The target is a DUF6957 domain-containing protein from Pseudoalteromonas.

Target sequence: MKLVTKLTDWAIVEVADADIGVRSKPLFLWGIVQEDQLGRYETGHYVCTSLIKSIAPTLMQVVTKSNNTYELSGSGQRIKVSIKEFEKLIEGYSPREISQLSSTTSLN

Starting nanobody, numbered sequentially along the chain: DVQLQESGGGLVQAGGSLRLSCAASGSLTFNGIVGWWRQAPGKEREFVARILLRVITDLADSVKGRFTISIDSAENTLALQMNRLKPEDTAVYYCFAKEGGEYWGQGTQVTVSS

Here is the predicted structure of the unmutated complex.
């Protein structure tokens, strides 16, 4: 039985200036938990995943290197961030909050 | 309890090499943001190297090409290989991890003599 974590407000994150050898640029998934069938996360909390291993667009699913499956709900975006910005995403800032910090206009 | 313990510091001549290790205990597995910072006497602590999510490496410009950061999953240790050391590398080196919480080691002294 394959259990999924459903994410909304999701983003496919490309980290600029990250080079992990001859592979394509690393991609990560960020999103807000809509439903977690594995029971790891509460609804409304953010997730910043491990490296994306594969994307199945017809299923709207993403599999990560840790072998977790995420289902993408609704619309999302693809963003490109610096390593410093990616650090903040890992720490729990949203893509919107990252944009505000970069412009030095912050809501805190 | 989660603890970080550095080892491998010491005195070395300029041009030499050292390998620092940071062992993690408890539930910490280096799956978040992990790395090394250093502090020379009278200076602020400065970034040296880090790994994000076990994949993204980032090194300070002053150490690129000389230092390499890695994780040994089997030993659950974070390593910093330091080559072509310069007197300017003299500092206390701190292991750092952010995985659910923020954790710092107690530091290990590296002294590079000319």
């Amino acid at each position: 039985m394959k259990l999924v974590t459903k994410l909304t407000d999701w983003a496919i994150v490309e980290v600029a200036d990250a080079d992990i050898g001859v592979r394509s640029k690393p991609l990560f998934l960020w999103g807000i938990v809509q439903e977690d069938q594995l029971g790891r996360y509460e609804t409304g909390h953010y997730v910043c995943t491990s490296l994306i291993k594969s994307i199945a667009p017809t299923l709207m699913q993403v599999v990560t290197k840790s072998n977790n499956t995420y289902e993408l709900s609704g619309s999302g975006q693809r963003i490109k961030v610096s390593i410093k910005e990616f650090e903040k995403l890992i720490e729990g800032y949203s893509p919107r909050e990252i944009s505000q910090l970069s412009s030095t206009t912050s809501l805190n | 309890d989660v603890q970080l313990q550095e080892s491998g510091g010491g005195l070395v001549q300029a041009g030499g090499s050292l390998r620092l290790s940071c062992a993690a205990s408890g539930s910490l597995t280096f799956n978040g943001i992990v790395g090394w910072w250093r502090q020379a006497p009278g200076k602020e602590r400065e970034f040296v190297a880090r790994i994000l999510l076990r994949v993204i490496t980032d090194l300070a410009d002053s150490v690129k090409g000389r230092f390499t950061i890695s994780i040994d999953s089997a030993e659950n240790t974070l390593a910093l290989q330091m080559n072509r050391l310069k007197p300017e590398d003299t500092a206390v080196y701190y292991c750092f991890a952010k995985e659910g919480g923020e954790y710092w080691g107690q530091g290990t002294q590296v002294t590079v003599s000319s």

Every structure and change in binding described here is a computer prediction, not a laboratory measurement.

## Step 1: L53->W

The binder's L53, in CDR2, packs against target F28, F86 and I90. Does L53->W push predicted affinity up or down?

Neither direction, it seems, so the starting design remains the incumbent. W53 keeps those contacts, reaches target T49 and S50, and hydrogen-bonds to the backbone of C48 and T49. The site apparently has room for a large side chain, but the added contacts bring no clear gain.

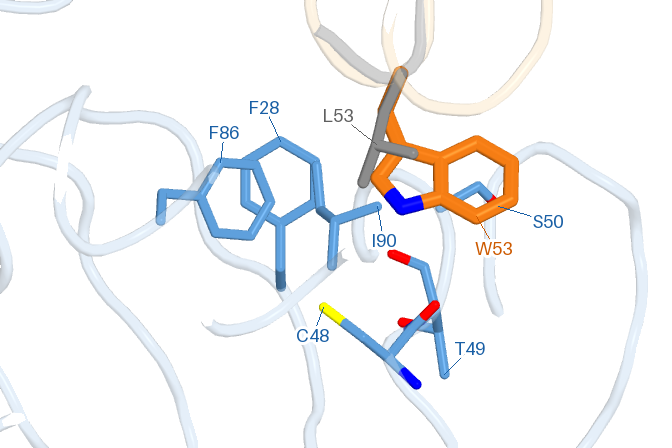
L53->W beside target F28, C48, T49, S50, F86 and I90, with the old side chain gray, the new one orange and target residues blue. Each close-up shows one of several predicted models, with close polar atoms joined by dashes; only those that persist from model to model count as bonds in the text.

## Step 2: I33->L

In CDR1, the binder's I33 rests on target E87, I90 and E91. Does the I33->L variant retain less predicted affinity than the incumbent?

Yes, it retains less, and the model cannot place it reliably on the target. Leucine is the same size as isoleucine but branches farther from the backbone, so shape probably matters here.

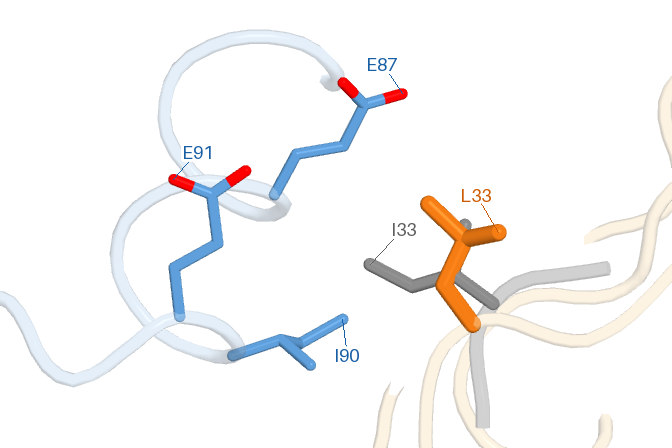
I33->L beside target E87, I90 and E91.

## Step 3: L53->P

Does L53->P, replacing the leucine that lies against target F28, F86 and I90, improve complementarity at the interface?

No, predicted binding worsens, and no dependable binding mode emerges. Proline is short and restricts the backbone, so it may both fall short of this hydrophobic patch and distort CDR2.

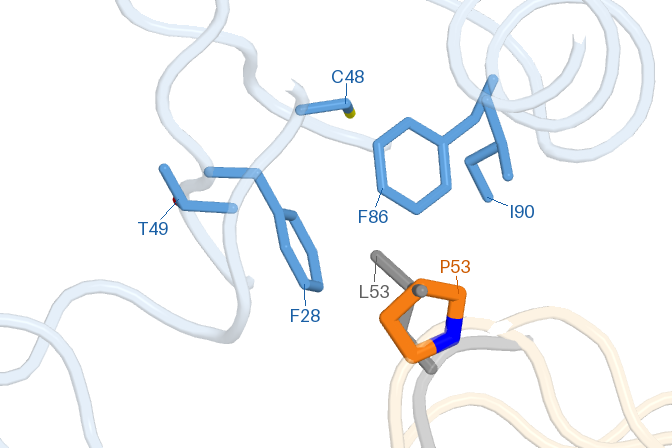
L53->P beside target F28, C48, T49, F86 and I90.

## Step 4: I33->V, R50->L, D58->P

The binder's I33 touches target E87, I90 and E91, its R50 forms a salt bridge with E87, and its D58 lies against I83. With I33->V, R50->L and D58->P together, is predicted affinity lost or gained?

It is lost, and the variant's placement is uncertain. Leucine cannot form the salt bridge, which is a plausible cost, but the three effects cannot be separated.

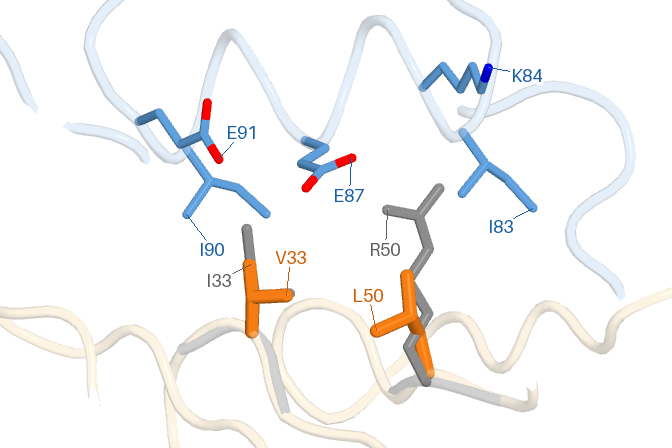
I33->V and R50->L, overlaid on the incumbent's pose, near target I83, E87, I90 and E91.

## Step 5: D58->F

Suppose someone swaps in D58->F, where the binder's CDR2 aspartate meets target I83. Would that be an upgrade for predicted binding?

No, a downgrade, with no trustworthy pose. An aromatic ring might seem a natural partner for isoleucine, but it may be too bulky for this spot.

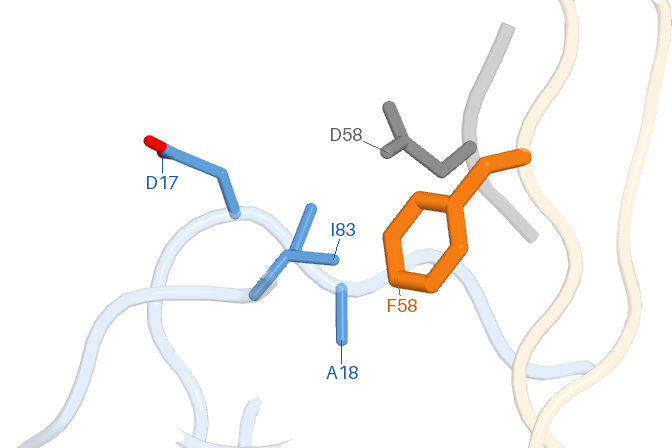
D58->F near target D17, A18 and I83.

## Step 6: L52->D, L53->V, D58->E

In CDR2, L52 packs against target I83, F86, E87 and I90, L53 against F28, F86 and I90, and D58 against I83. Do L52->D, L53->V and D58->E move predicted affinity up or down?

Down, and the model settles on no reliable arrangement. Aspartate at 52 would put a negative charge among hydrophobic residues and beside target E87, making it a suspect, though the other mutations may contribute.

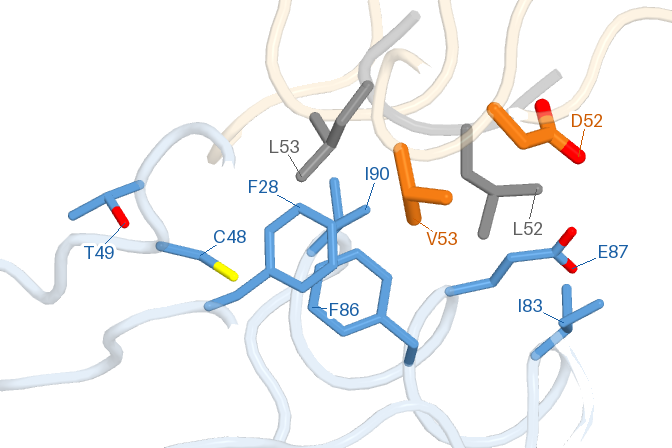
L52->D and L53->V near target F28, I83, F86, E87 and I90.

## Step 7: G32->R

The binder's G32, in CDR1, makes no consistent contact with the target. Does the G32->R variant retain less predicted affinity than the incumbent?

No, it holds far more and becomes the incumbent. R32 hydrogen-bonds to the backbone of target C48 and packs against I90, although the binder's L52 loses contact with F86. Arginine probably suits the site because its long stem can lie on a hydrophobic surface while its tip reaches a backbone carbonyl.

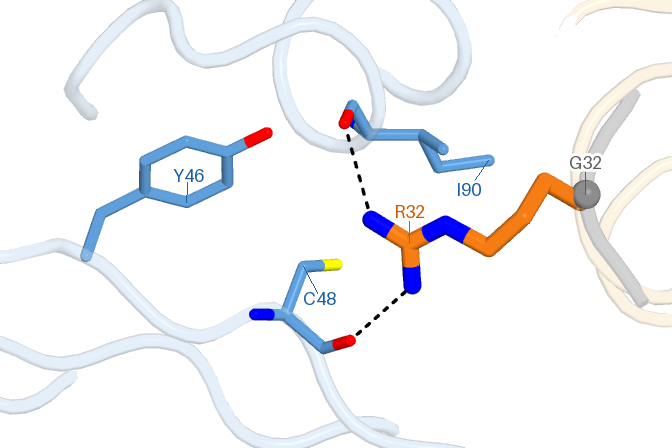
G32->R beside target Y46, C48 and I90.

## Step 8: I33->L with R32 present

The binder's I33 still sits on target E87, I90 and E91. Does I33->L improve complementarity in this new setting?

No, predicted binding worsens sharply. L33 touches the same residues, but the binder's R50 stops packing against target E87, and its I56 leaves P26. The different branching may nudge the neighbouring loop out of place, so keeping the same partners does not guarantee the same fit.

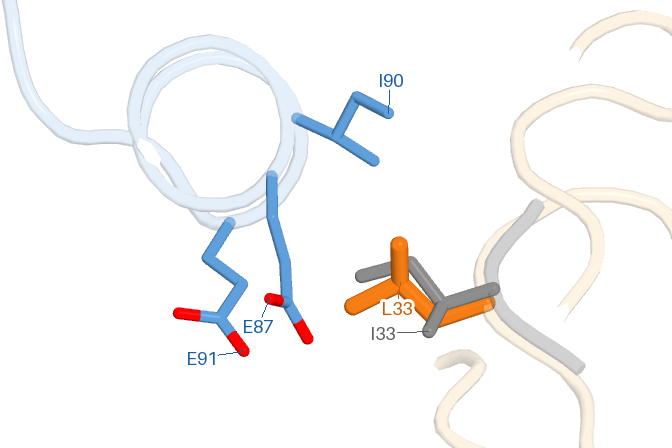
I33->L in the R32 design, beside target E87, I90 and E91.

## Step 9: I33->V

I33->V shortens that same side chain lying against target E87, I90 and E91. Does the variant lose or gain predicted affinity?

It loses affinity. V33 keeps target E87 and I90 but no longer reaches E91, and the binder's I56 again loses P26. Valine shares isoleucine's branching and does less harm than leucine, suggesting that both shape and length count.

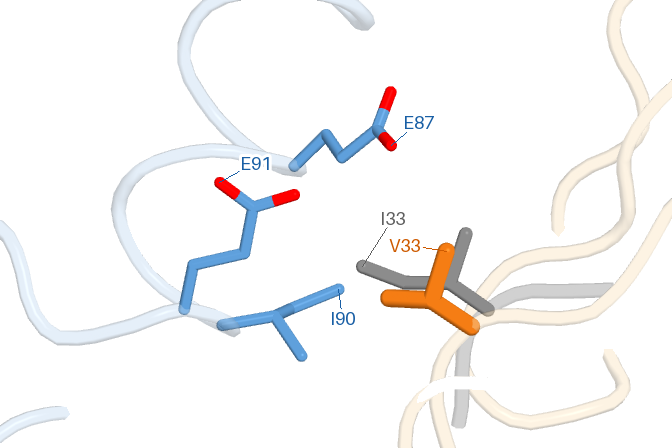
I33->V beside target E87, I90 and E91.

## Step 10: R32->L, L52->N

The binder's R32 bonds to the backbone of target C48 and touches I90, while its L52 covers E87 and I90. Would R32->L with L52->N be an upgrade for predicted binding?

No, a large downgrade, leaving no credible pose. Leucine's side chain cannot donate a hydrogen bond, and asparagine brings a polar group to a largely hydrophobic patch. Either could be responsible.

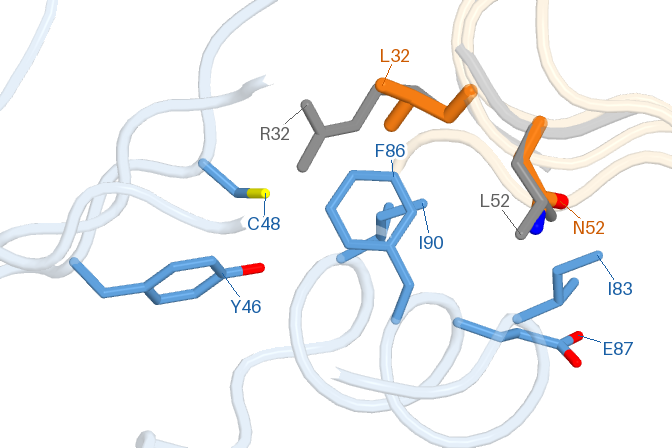
R32->L and L52->N, overlaid on the incumbent's pose, near target Y46, C48, F86, E87 and I90.

## Step 11: R54->E

The binder's R54 lies in CDR2 without any lasting target contact. Does reversing its charge with R54->E push predicted affinity up or down?

Up, and the variant becomes the incumbent. E54 makes no lasting contact either. Elsewhere, the binder's L52 regains target F86, while R50 stops packing against E87 and V55 leaves I20. These contacts do not clearly explain the gain, which may reflect longer-range electrostatics or a small loop adjustment.

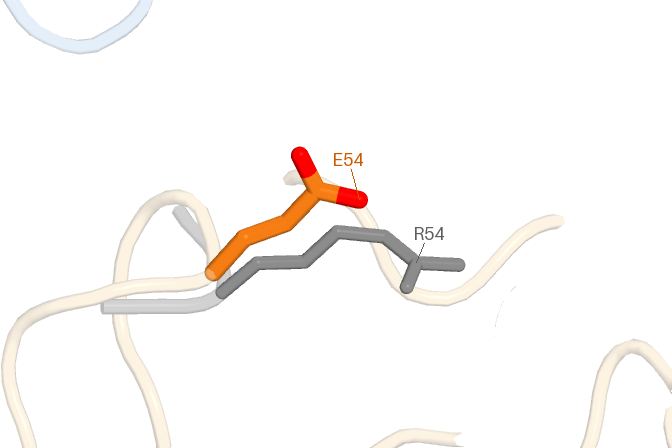
R54->E, with no target residue close enough to be drawn.

## Step 12: L52->V, L53->P, I56->V

In CDR2, L52 touches target F86, E87 and I90, and L53 touches F28, F86 and I90. I56 spans target V15, A18, P26, F28, I83 and F86. Does a variant with L52->V, L53->P and I56->V retain less predicted affinity?

Yes, far less. V52 keeps only target F86, P53 merely grazes F28, and V56 keeps only I83. The binder shifts, picking up contacts with target A18, T49 and L51, but its I33 leaves E91 and its D58 leaves I83. Shrinking these side chains together probably hollows out the hydrophobic core of the interface.

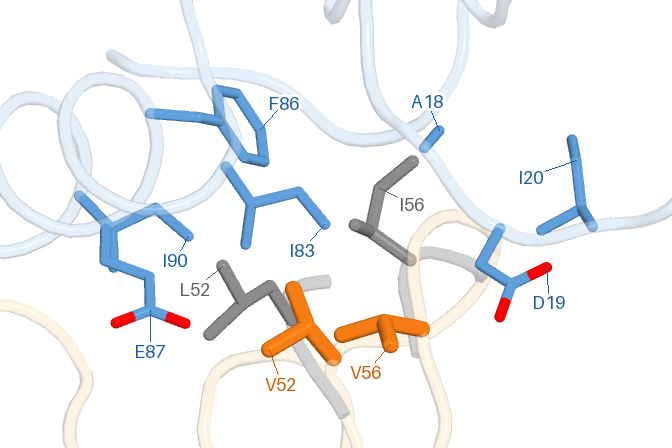
L52->V and I56->V near target A18, I20, I83, F86, E87 and I90.

## Step 13: L52->I

Does L52->I alone improve complementarity where the binder's leucine meets target F86, E87 and I90?

No, predicted binding becomes much worse. I52 holds only target F86, and the binder's I33 loses E91. Branching next to the backbone seems to keep this side chain from lying along the target helix, the reverse of the preference at position 33.

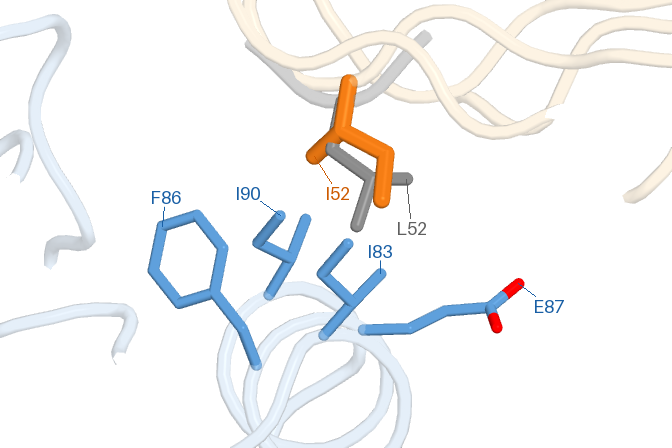
L52->I beside target I83, F86, E87 and I90.

## Step 14: D58->G

D58->G removes the binder side chain that rests against target I83. Is predicted affinity lost or gained?

It is lost. G58 has no regular contact with the target, and glycine may also loosen the backbone. Since phenylalanine fared poorly too, a modestly sized side chain seems to fit best.

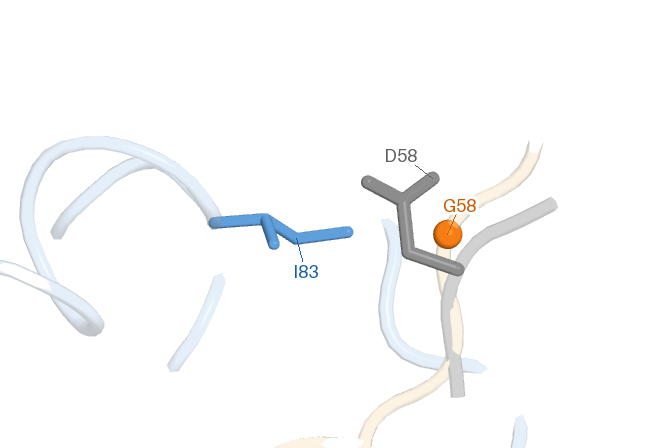
D58->G beside target I83.

## Step 15: V34->A, L53->R

The binder's V34, in CDR1, has no persistent target contact, while its L53 packs against target F28, F86 and I90. Suppose V34->A and L53->R go in together. Is that an upgrade for predicted binding?

Yes, an upgrade, and both mutations enter the incumbent. R53 keeps leucine's partners, adds target S50 and hydrogen-bonds to the backbone of C48, a bond that the binder's R32 gives up. A34 stays out of contact. Arginine's stem may stand in for leucine, but tryptophan made similar contacts without a gain, and V34->A could be helping indirectly.

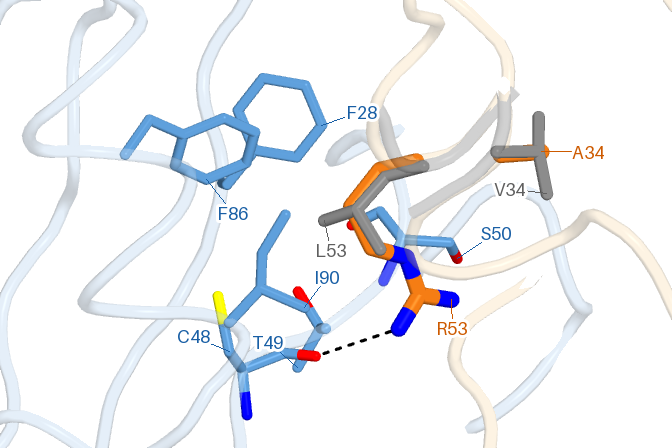
V34->A and L53->R, with target F28, C48, S50, F86 and I90.

## Step 16: R32->W, I33->K

The binder's R32 now hydrogen-bonds to target Y46 and the backbone of I90, and also packs against I90. Its I33 contacts E87, I90 and E91. Do R32->W and I33->K send predicted affinity up or down?

Down. W32 packs against target Y46, C48 and I90, keeping the backbone bond but losing the one to Y46. K33 gives up I90 and forms salt bridges with E87 and E91, while the binder's K98 in CDR3 loses its own bridges to them and V55 leaves target L51. The new charge pairs may simply replace existing ones at the cost of packing, though neither mutation is tested alone.

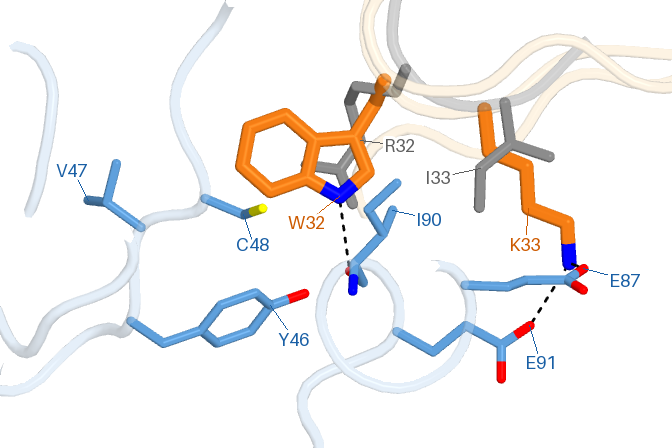
R32->W and I33->K near target Y46, C48, E87, I90 and E91.

## Step 17: R32->N, L52->I, G101->R

The binder's R32 engages target Y46 and I90, its L52 covers F86, E87 and I90, and its G101 in CDR3 has no stable contact. Does combining R32->N, L52->I and G101->R leave less predicted affinity?

Yes, much less. N32 only brushes target I90, I52 keeps just F86, and R101 finds no partner. The binder's I33 also loses I90 and E91, and its R53 loses S50. L52->I was very damaging alone and may explain much of this, with asparagine's short reach possibly adding to it.

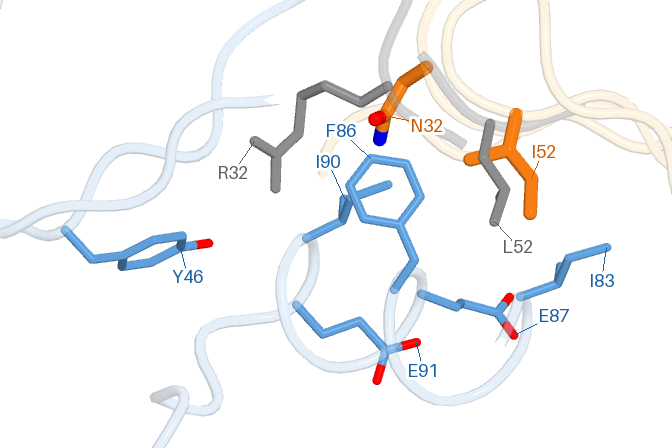
R32->N and L52->I near target Y46, F86, E87, I90 and E91.

## Step 18: R50->K, R53->M, G101->R

The binder's R50 packs and forms a salt bridge with target E87. Its R53 touches F28, S50, F86 and I90 and bonds to the backbone of C48, while G101 stays clear. Do R50->K, R53->M and G101->R improve complementarity?

Yes, predicted binding improves, and all three join the incumbent. K50 preserves both interactions with target E87. M53 keeps the packing and adds T49, and the C48 backbone bond returns to the binder's R32. R101 remains out of contact, and the binder's K98 loses its bridge to E87. Flexible, nonpolar methionine may fill the patch without competing with R32, but no single mutation can be credited.

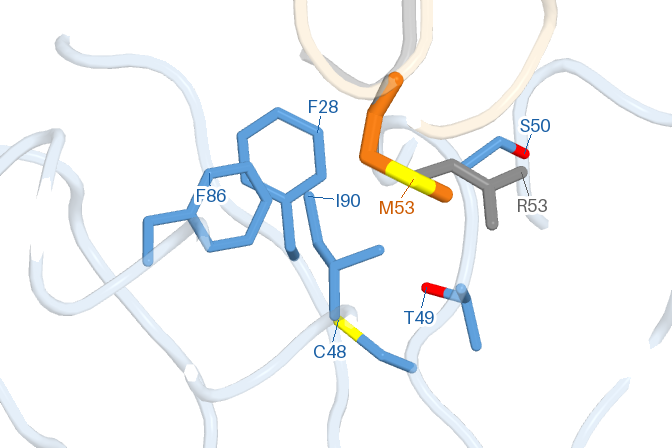
R53->M beside target F28, C48, T49, S50, F86 and I90.

## Step 19: E54->W

The binder's E54 only just reaches target K65. Does the E54->W variant lose or gain predicted affinity?

It loses a great deal. W54 packs against target K65, but removes a negative charge near that lysine. A favorable charge effect would fit glutamate outperforming both arginine and tryptophan, although the contacts alone do not account for so large a drop.

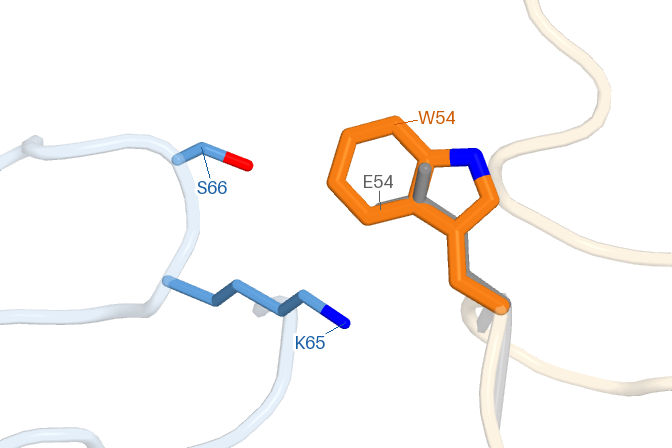
E54->W beside target K65 and S66.

## What the predictions favor

The best design is the incumbent from step 18, which carries G32->R, V34->A, R50->K, R54->E, L53->M and G101->R. Its predicted binding is far better than the start's, and its interface is modelled with confidence.

Final sequence: DVQLQESGGGLVQAGGSLRLSCAASGSLTFNRIAGWWRQAPGKEREFVAKILMEVITDLADSVKGRFTISIDSAENTLALQMNRLKPEDTAVYYCFAKEGREYWGQGTQVTVSS

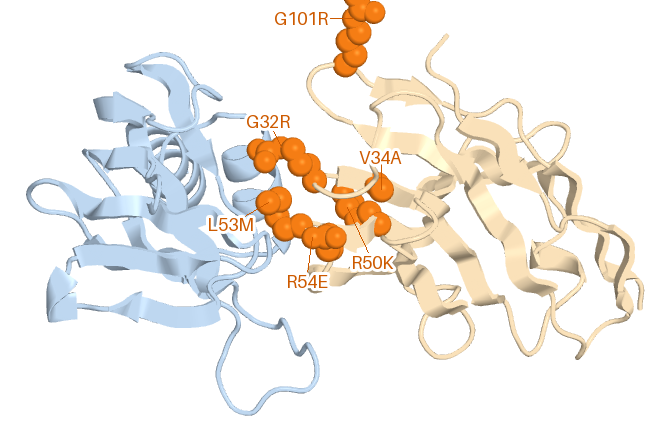
The final complex, with the target pale blue, the binder pale orange and side chains that differ from the start as orange spheres.

The predictions favor hydrophobic coverage of target F28, I83, F86 and I90, mostly from CDR2. Binder position 52 prefers leucine and position 33 isoleucine, and swapping either for its isomer is costly. Position 53 accommodates large or long side chains, with methionine in the best design. The binder's V55 and I56 extend the packing toward target V15, A18, I20, P26 and L51.

Around this core, the clearest gain comes from arginine at binder position 32, which lies on target I90 and bonds to the backbone of C48 and I90. The best design pairs its K50 and K98 with target E87 and E91, respectively, and keeps D58 against I83 and glutamate at 54 near K65.

The predictions argue against proline at 53, leucine or valine at 33, isoleucine at 52, phenylalanine or glycine at 58, and tryptophan at 54. Polar residues at 52 and wholesale shrinking of the CDR2 side chains also look unfavorable, though these appear only in combined mutations.